Target, a bacterial DUF4258 domain-containing protein: MRTEERGPIREEEVFEAIQVGEVIESYEDDKPYPSILVYGRTAQGRPLHLVCAYAEEEDLAIVITAYEPDPLRWIGYRERR

Starting design, an 80-residue minibinder: REEILKYYEELAKKPKKEGEPPPPKKKVENDPLAQKILEILKEFAAKAQENGKNFEIIEVPVDDDDDDDDGGVSIYLFRN

Folding the sequences together gives this model.
């Protein structure tokens, strides 16, 4: 998957995926804050996973990382194989 | 604030085989905290799009000699 068309995830794609996102996993043991795995698709249909946390004392939502899930490792981008 | 960012920047720099961690104990439909976090994220991101300024992007360089993954990692911070 090394085409220049699909390159790095753009800022707008992160916002699009958030708007339609749904939680597919949660990681209660993550530090410094529990995190969740969010799945959403961009306007062009690109599937994205976002690892997110919330720092409640700062009232701050954080997207720690974003990546395009590998369809060989994920069933329907929601369930691990 | 700045310490949170520093902590996640250091996590992003560590090479981590994170594609396949063991699955969490429970699926999300039984986790109200996870749903709360998602709703907060959606609310904050919507405000950021509306105002153009309630978020910050921190690009973290990844020191990776292998280079298929030659981009950095971007961390998004959304404030109320």
């Amino acid at each position: 998957m090394r085409t220049e068309e699909r390159g790095p995830i753009r800022e707008e794609e992160v916002f699009e995926a958030i708007q339609v996102g749904e939680v597919i996993e949660s990681y209660e043991d993550d530090k410094p804050y529990p995190s969740i795995l969010v799945y959403g698709r961009t306007a062009q249909g690109r599937p994205l996973h976002l690892v997110c946390a919330y720092a409640e004392e700062e009232d701050l939502a954080i997207v720690i990382t974003a990546y395009e899930p590998d369809p060989l490792r994920w069933i329907g981008y929601r369930e691990r194989r | 604030r700045e310490e949170i960012l520093k902590y996640y920047e250091e996590l992003a720099k560590k090479p981590k085989k994170e594609g396949e961690p063991p699955p969490p104990k429970k699926k999300v439909e039984n986790d109200p905290l996870a749903q709360k976090i998602l709703e907060i994220l959606k609310e904050f991101a919507a405000k950021a799009q509306e105002n153009g300024k309630n978020f910050e992007i921190i690009e973290v360089p990844v020191d990776d000699d292998d280079d298929d993954d030659d981009g950095g990692v971007s961390i998004y911070l959304f404030r109320n």

The site spreads over the target's strands and a helix carrying Phe15 and Ile18. The binder's first helix lies against target Pro32, Ile62 and Ile64, its second runs from target Val23 to Phe15, and its last strand pairs with the target backbone at Ala61 and Val63. All structures and binding effects described here are computer predictions, not laboratory measurements. Each design edits the parent, meaning the best binder so far.

## Design 1: positions 15 and 27

Pro15→Ile/Lys27→Tyr replaces a first-helix residue and a loop residue, neither in steady contact with the target. Compared with the parent, this binder shows a predicted gain in affinity. Ile15 packs against target Val51 and Thr65, Tyr27 hydrogen-bonds to target Glu25, and binder Leu11 and Ala12 now reach target Ile64. Removing proline may steady the helix while adding nonpolar contact, though either edit could be responsible. This design becomes the parent.

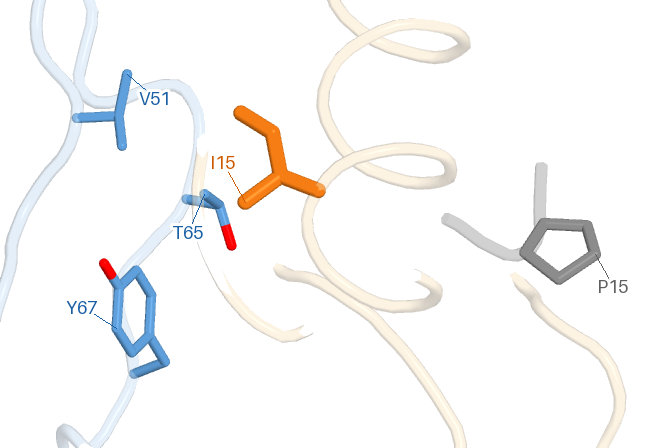
Pro15→Ile near target Val51, Thr65 and Tyr67, with the old side chain in gray (laid onto the new pose), the new one in orange and target residues in blue. Only one of the repeated predictions is pictured each time, with dashes for its possible hydrogen bonds; a bond that most other predictions lack is treated as absent in the text.

## Design 2: positions 34 and 75

Ala34→Val/Ile75→Ala alters residues resting on target Val23 and Ile64, respectively. The pair renders the binder much less sticky in the model. Val34 adds contact with target Ile36, but Ala75 only grazes Ile64. Lost hydrophobic cover from the binder's strand is a likely cause, and β-branched valine may also suit the helix poorly.

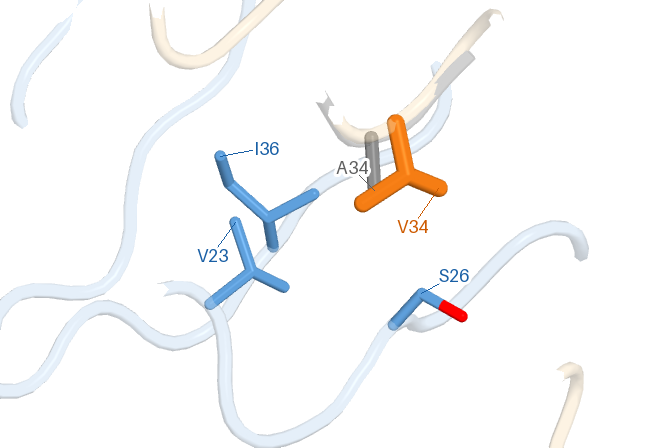
Ala34→Val with target Val23, Ser26 and Ile36.

## Design 3: positions 8, 15, 27 and 31

In Tyr8→Leu/Ile15→Ala/Tyr27→Phe/Asp31→Gln, the old residues touch, in order, target Pro32, Ile62 and Ile64; Val51 and Thr65; Glu25; and Ser26 and Glu28. With these edits, predicted binding appears diminished. Leu8 keeps only Ile62, Ala15 keeps only Thr65, and Phe27 and Gln31 lose their predecessors' hydrogen bonds. The losses probably add up, and none can be singled out.

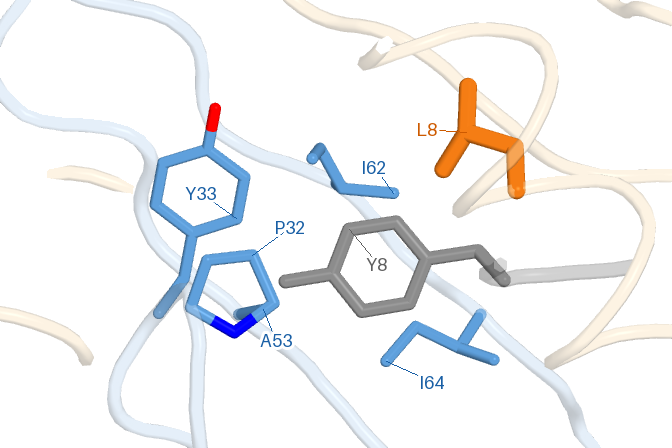
Tyr8→Leu with target Pro32, Tyr33, Ala53, Ile62 and Ile64.

## Design 4: positions 7, 41, 44 and 69

The binder is changed by Tyr7→Ile/Leu41→Tyr/Phe44→Tyr/Asp69→Pro. Tyr7 touches target Lys31 and Pro32, Leu41 touches Cys52, Phe44 touches Ala61, and Asp69 brushes Pro8. No net effect on binding is predicted, so the parent stays. Tyr41 reaches further, hydrogen-bonding to the target backbone at Ala53 and Ile62, and Tyr44 bonds to target Asp59. Ile7 gives up a hydrogen bond to the Lys31 backbone, so gains and losses may cancel.

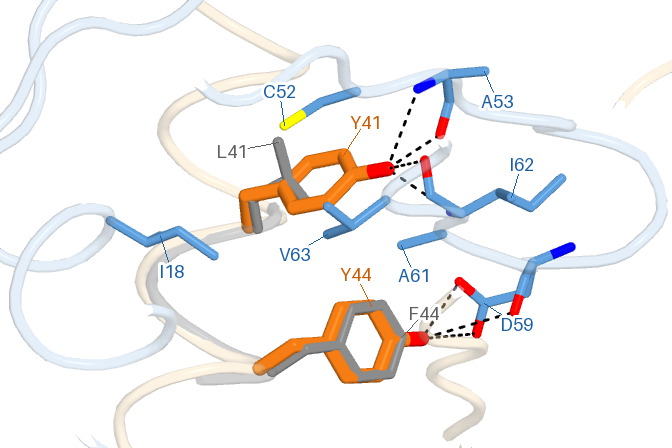
Leu41→Tyr/Phe44→Tyr with target Ile18, Cys52, Ala53, Asp59, Ala61, Ile62 and Val63.

## Design 5: positions 24 and 38

Pro24→Glu/Leu38→Tyr replaces a proline lying on target Glu25 and Tyr27 and a leucine lying on target Gly21, Glu22, Val23 and Val38. The computed result is essentially unaltered binding. Glu24 makes little contact, while Tyr38 keeps most of leucine's packing and hydrogen-bonds to the target backbone at Ile18 and Gly21. Those carbonyls could equally bond to water, which may limit the benefit.

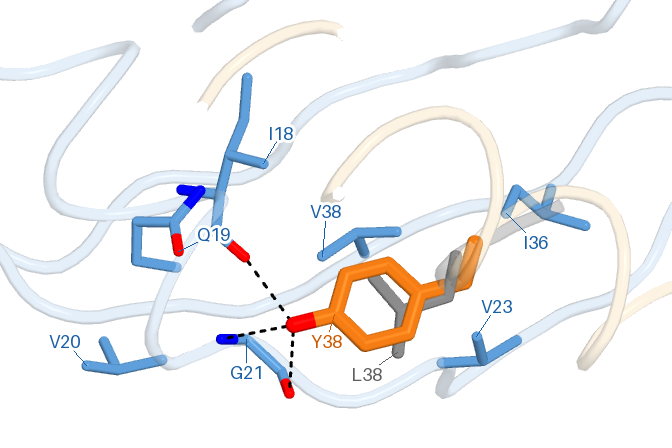
Leu38→Tyr with target Ile18, Gly21, Val23 and Val38.

## Design 6: positions 11 and 38

Leu11→Phe/Leu38→Tyr enlarges the leucines on target Ile64 and on the target's Val23 patch. Binding is expected to stay level with the parent. Phe11 keeps Ile64 and adds target Asp30, and Tyr38 repeats its backbone hydrogen bonds. Both positions seem to have room for a ring without profiting from it.

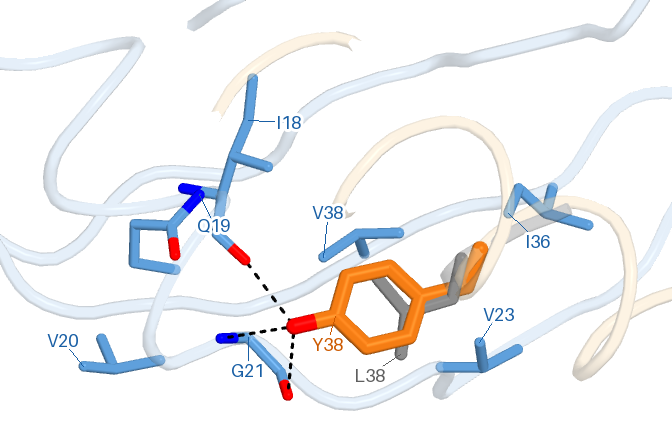
Leu38→Tyr beside target Ile18, Gly21, Val23 and Val38.

## Design 7: positions 67 and 74

Asp67→Glu/Ser74→Glu changes a loop residue with no steady contact and a strand residue that only skims target Val63, Ile64 and Thr65. Against the parent, the binder shows no real change in predicted affinity. Neither glutamate finds a partner, probably because both side chains face solvent.

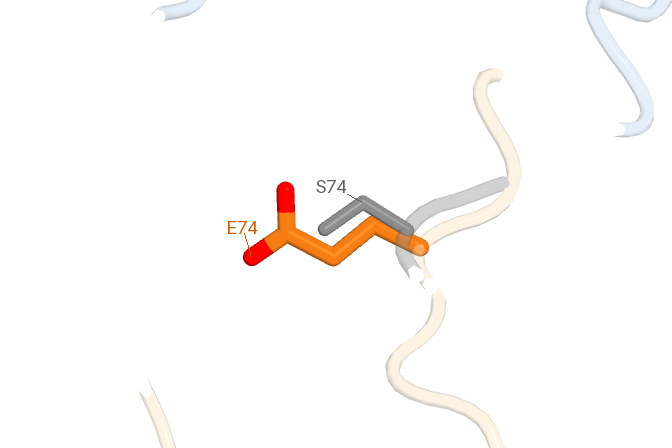
Ser74→Glu, with no target residue close enough to be drawn.

## Design 8: positions 8, 44, 48 and 73

In Tyr8→Phe/Phe44→Trp/Ala48→Phe/Val73→Asn, Tyr8 starts on target Pro32, Ile62 and Ile64, and the others on target Ala61, Phe15 and Thr65, respectively. These edits leave the modelled binder less sticky. Phe8 trades Pro32 for target Tyr33 and Ala53, Trp44 adds target Asp59, Phe48 stays on Phe15, and Asn73 leaves Thr65. Putting asparagine in place of a strand-favoring valine may be costly, or the larger rings may crowd the second helix.

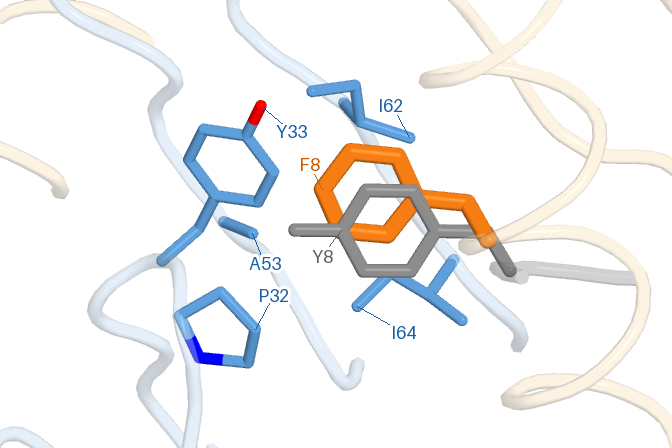
Tyr8→Phe with target Pro32, Tyr33, Ala53, Ile62 and Ile64.

## Design 9: positions 11, 24, 31 and 76

In Leu11→Met/Pro24→Arg/Asp31→Asn/Tyr76→Ala, the old residues touch, in order, target Ile64; Glu25 and Tyr27; Ser26 and Glu28; and Glu11, Val14, Phe15 and Val63. In their presence, predicted binding appears reduced. Met11 keeps Ile64, Arg24 forms a salt bridge with target Asp30, and Asn31 bonds to Ser26 and Glu28. Ala76 retains only its backbone bond to Val63, and the space left by the ring plausibly outweighs the polar gains.

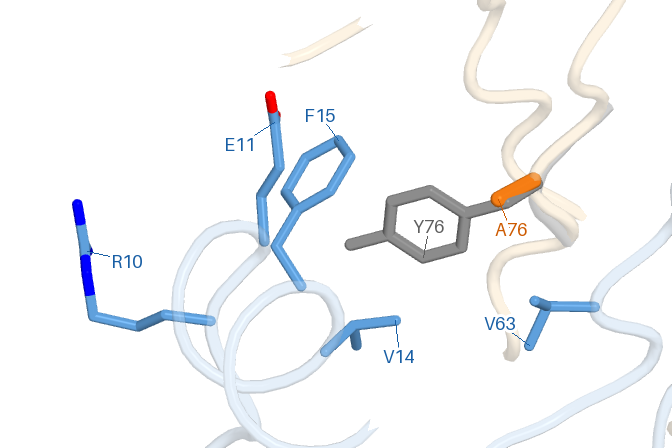
Tyr76→Ala with target Arg10, Glu11, Val14, Phe15 and Val63.

## Design 10: positions 4 and 42

The binder takes Ile4→Leu/Lys42→Arg, at residues touching target Tyr33 and target Ile18 and Gln19, respectively. No net effect on binding follows in the prediction. Leu4 adds target Pro32, and Arg42 hydrogen-bonds to the target backbone at Ile18, Gln19 and Gly21. Both swaps preserve the side chain's character, and exposed hydrogen bonds may be worth little.

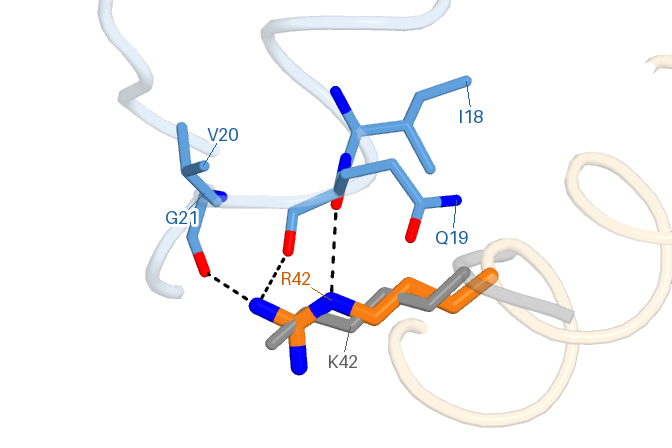
Lys42→Arg with target Ile18, Gln19, Val20 and Gly21.

## Design 11: positions 4, 24, 31 and 44

Ile4→Leu/Pro24→Gly/Asp31→Ser/Phe44→Tyr replaces residues touching, in order, target Tyr33; Glu25 and Tyr27; Ser26 and Glu28; and Ala61. What this produces is about the same computed binding. Leu4 again adds target Pro32, Ser31 bonds to Glu28, and Tyr44 bonds to target Asp59, while Gly24 makes only glancing contact. Relief of the repulsion between binder Asp31 and target Glu28 may offset a looser loop.

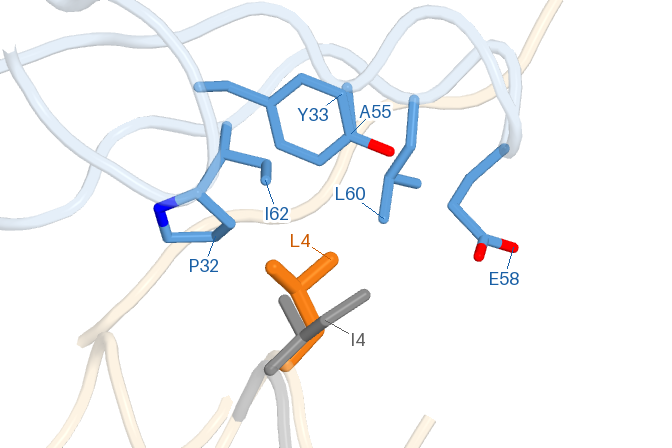
Ile4→Leu with target Pro32, Tyr33, Glu58, Leu60 and Ile62.

## Design 12: positions 4, 22, 23 and 75

In Ile4→Arg/Pro22→Trp/Pro23→Tyr/Ile75→Val, Ile4 starts on target Tyr33, both prolines on target Arg80, and Ile75 on target Ile64. Binding is expected to decrease relative to the parent. Arg4 forms a salt bridge with target Glu58, Tyr23 bonds to target Asp30, and Val75 still reaches Ile64. However, Trp22 has no steady partner, and binder Pro21 and Pro24 lose packing. The proline run may be holding this loop in a shape that fits the target.

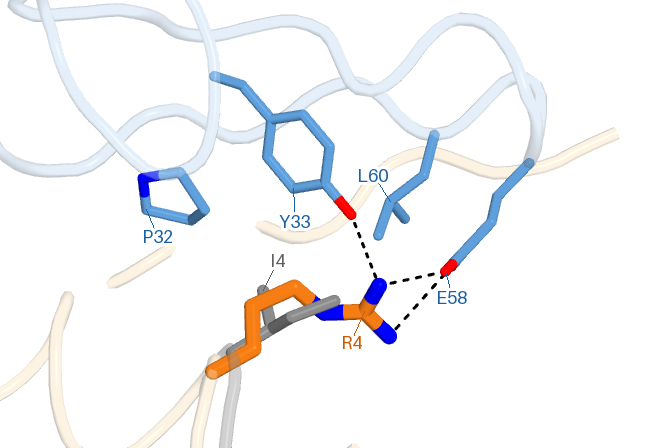
Ile4→Arg with target Pro32, Tyr33, Glu58 and Leu60.

## Design 13: positions 46 and 79

Ala46→Ser/Arg79→Val edits a residue that skims target Gln19 and one lying on target Leu60. Compared with the parent, the binder shows about the same predicted affinity. Ser46 remains marginal and Val79 largely lets go of Leu60, suggesting that this contact at the strand's end matters little.

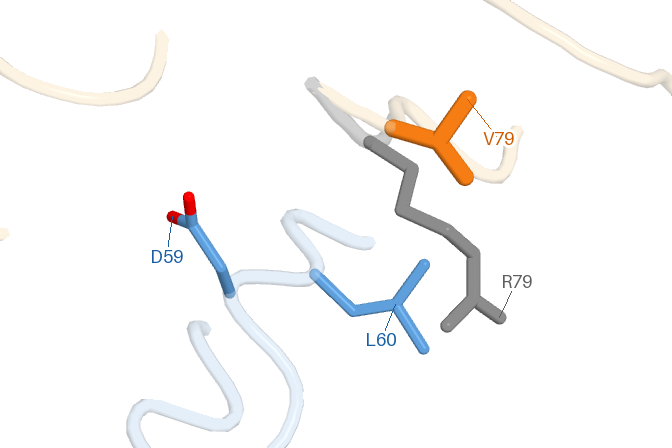
Arg79→Val with target Asp59 and Leu60.

## Design 14: positions 26, 44, 68 and 70

In Lys26→Trp/Phe44→Arg/Asp68→Tyr/Asp70→Asn, Lys26 only brushes target Ser26, Phe44 rests on target Ala61, and neither aspartate has a steady contact. The edits make the binder stickier in the model. Trp26 hydrogen-bonds to target Glu28, and Arg44 forms both a salt bridge and a backbone hydrogen bond with target Asp59. Charge pairing may suit position 44 better than the rings tried there. Tyr68 and Asn70 make no steady contact, but removing two negative charges could help near these acidic target loops. The contributions cannot be separated, and all four edits pass into the new parent.

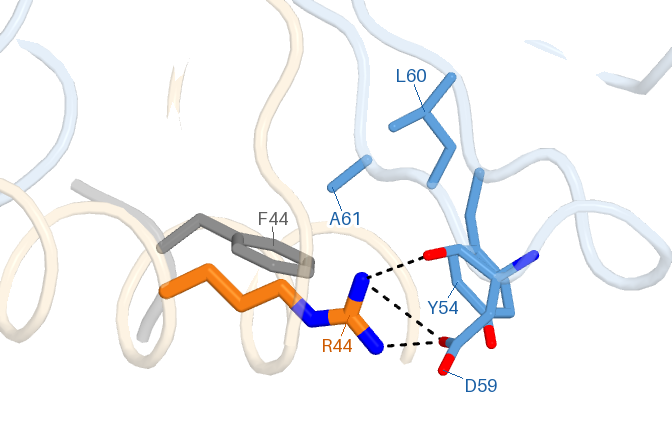
Phe44→Arg with target Tyr54, Asp59, Leu60 and Ala61.

## Design 15: positions 55 and 68

Phe55→Tyr/Tyr68→Asn changes a ring lying on target Glu11 and Phe15 and a loop residue without a partner. With this pair, predicted binding appears unaffected. Tyr55 keeps the packing and adds a hydrogen bond to Glu11, apparently of little value. Asn68 also stays clear of the target, so the ring at 68 seems dispensable.

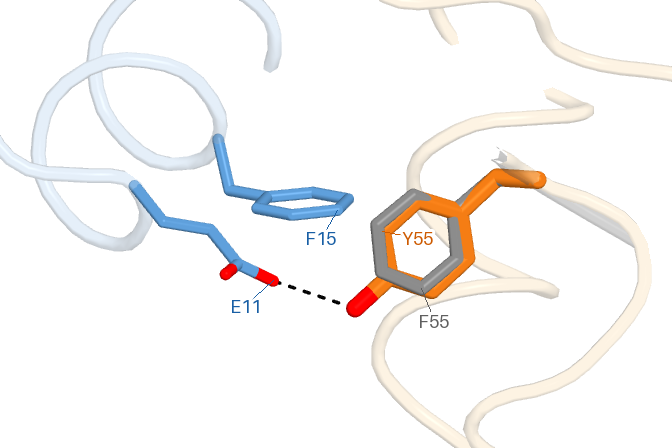
Phe55→Tyr with target Glu11 and Phe15.

## Design 16: positions 31 and 77

The binder is changed by Asp31→Ser/Leu77→Ile. Asp31 bonds to target Ser26 close to the like charge of Glu28, and Leu77 touches target Leu60 and Ile62. The prediction is no net effect on binding. Ser31 bonds to Glu28 instead, and Ile77 keeps only Leu60. Serine again looks like an even exchange for aspartate.

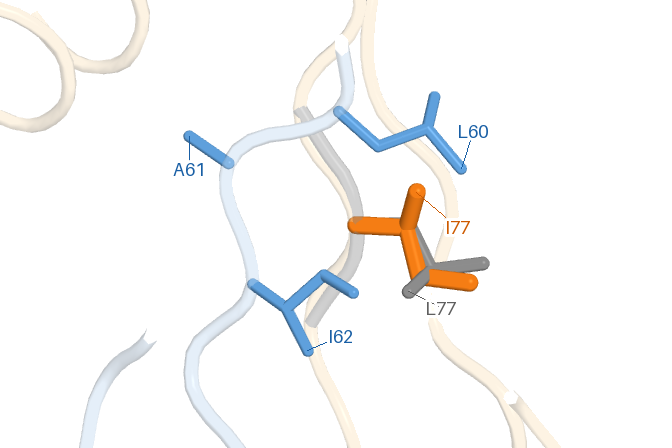
Leu77→Ile with target Leu60, Ala61 and Ile62.

## Design 17: positions 21, 33, 42 and 75

In Pro21→Lys/Leu33→Arg/Lys42→Ile/Ile75→Glu, Pro21 nestles among target Tyr27, Leu37, Val51 and Tyr67. Leu33 touches target Pro34, Lys42 touches Ile18 and the Gly21 backbone, and Ile75 touches Ile64. The outcome is much weaker predicted binding, with a shifted pose. Lys21 gains a salt bridge to target Asp30 but loses Leu37, Ile42 cannot bond to Gly21, and Arg33 and Glu75 have no steady contact. Placing charges on three largely nonpolar patches is the likely cause.

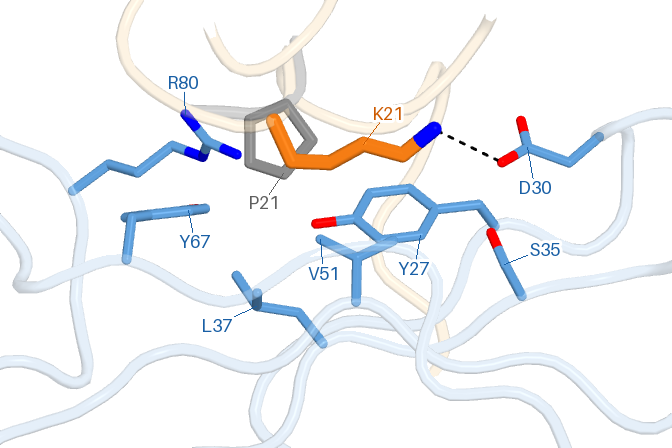
Pro21→Lys with target Tyr27, Asp30, Leu37, Val51, Tyr67 and Arg80.

## Design 18: positions 37, 44, 49 and 69

In Ile37→Gly/Arg44→Gln/Gln49→Leu/Asp69→Thr, Ile37 covers target Ile36, Ala53 and Tyr54, Arg44 pairs with target Asp59, Gln49 touches target Phe15, and Asp69 is free. Binding is expected to fall below the parent's. Leu49 spreads onto target Glu12 and Gln19 and Thr69 brushes target Arg6, but Gly37 loses nearly all its contact and Gln44 releases Asp59. Either loss could explain the drop, and glycine may also loosen the helix.

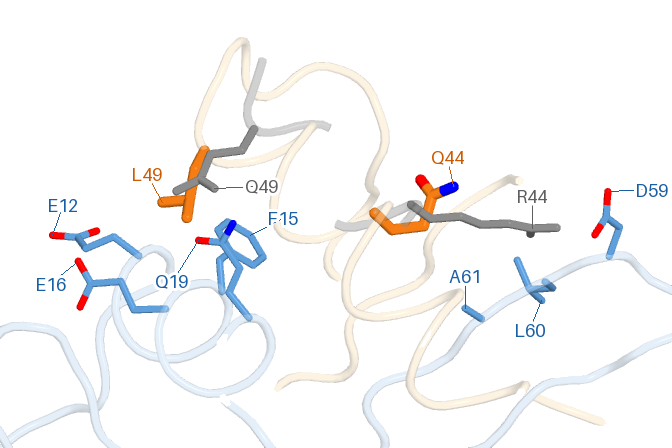
Arg44→Gln/Gln49→Leu with target Glu12, Phe15, Gln19, Asp59 and Ala61.

## Design 19: positions 1, 34, 37 and 69

In Arg1→Trp/Ala34→Ile/Ile37→Val/Asp69→Asn, Arg1 skims target Glu58, Ala34 touches target Val23, Ile37 covers target Ile36, Ala53 and Tyr54, and Asp69 is free. Against the parent, the binder shows a predicted loss of affinity. Trp1 packs on Glu58, Ile34 adds target Ser26 and Ile36, Val37 keeps the same partners, and Asn69 stays free. These contacts do not explain the result. As with Val34, however, binder Asp31 loses its bond to target Ser26, hinting at crowding.

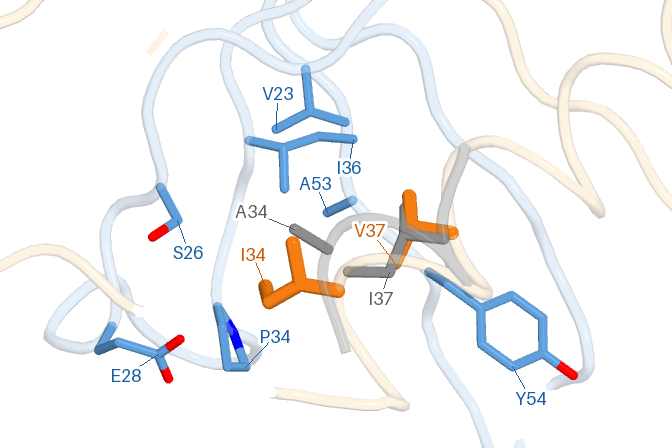
Ala34→Ile/Ile37→Val with target Val23, Ser26, Ile36, Ala53 and Tyr54.

## The best design and what the target wants

Design 14 is the best overall, carrying Pro15→Ile/Lys26→Trp/Lys27→Tyr/Phe44→Arg/Asp68→Tyr/Asp70→Asn. Its predicted binding is far better than the starting design's, and its interface is modelled with confidence.

Final sequence: REEILKYYEELAKKIKKEGEPPPPKWYVENDPLAQKILEILKERAAKAQENGKNFEIIEVPVDDDDDYDNGGVSIYLFRN

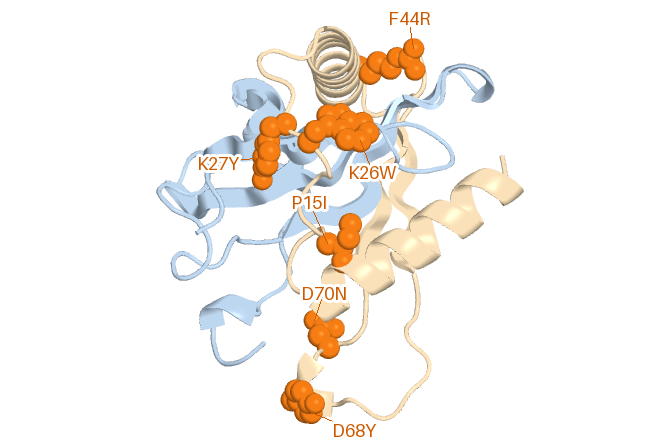
The whole final complex, with the target in pale blue, the binder in pale orange and side chains that differ from the start as orange spheres.

Edits always come in groups here, so preferences at single positions are inferences. The predictions favor broad nonpolar cover of the target's strands: binder Tyr8 and Ile75 on target Ile64, Ile15 on Val51 and Thr65, and Ile37 on Ile36, Ala53 and Tyr54. They also favor a ring at binder 76, in the strand that pairs with the target, and the prolines at binder 21 to 23. Around the edge, they favor partners for the target's acids: binder Arg44 for Asp59, and the hydrogen-bond donors Tyr27 and Trp26 for Glu25 and Glu28.

Binder positions 11, 38, 41 and 55 appear to accept alternative large side chains, and 46, 67, 68, 74 and 79 look permissive. The predictions argue against shrinking the nonpolar anchors, placing charges on nonpolar patches, or swapping binder Ala34 for a branched residue. Extra hydrogen bonds often bring no computed gain, so the models favor keeping the packing intact before adding them.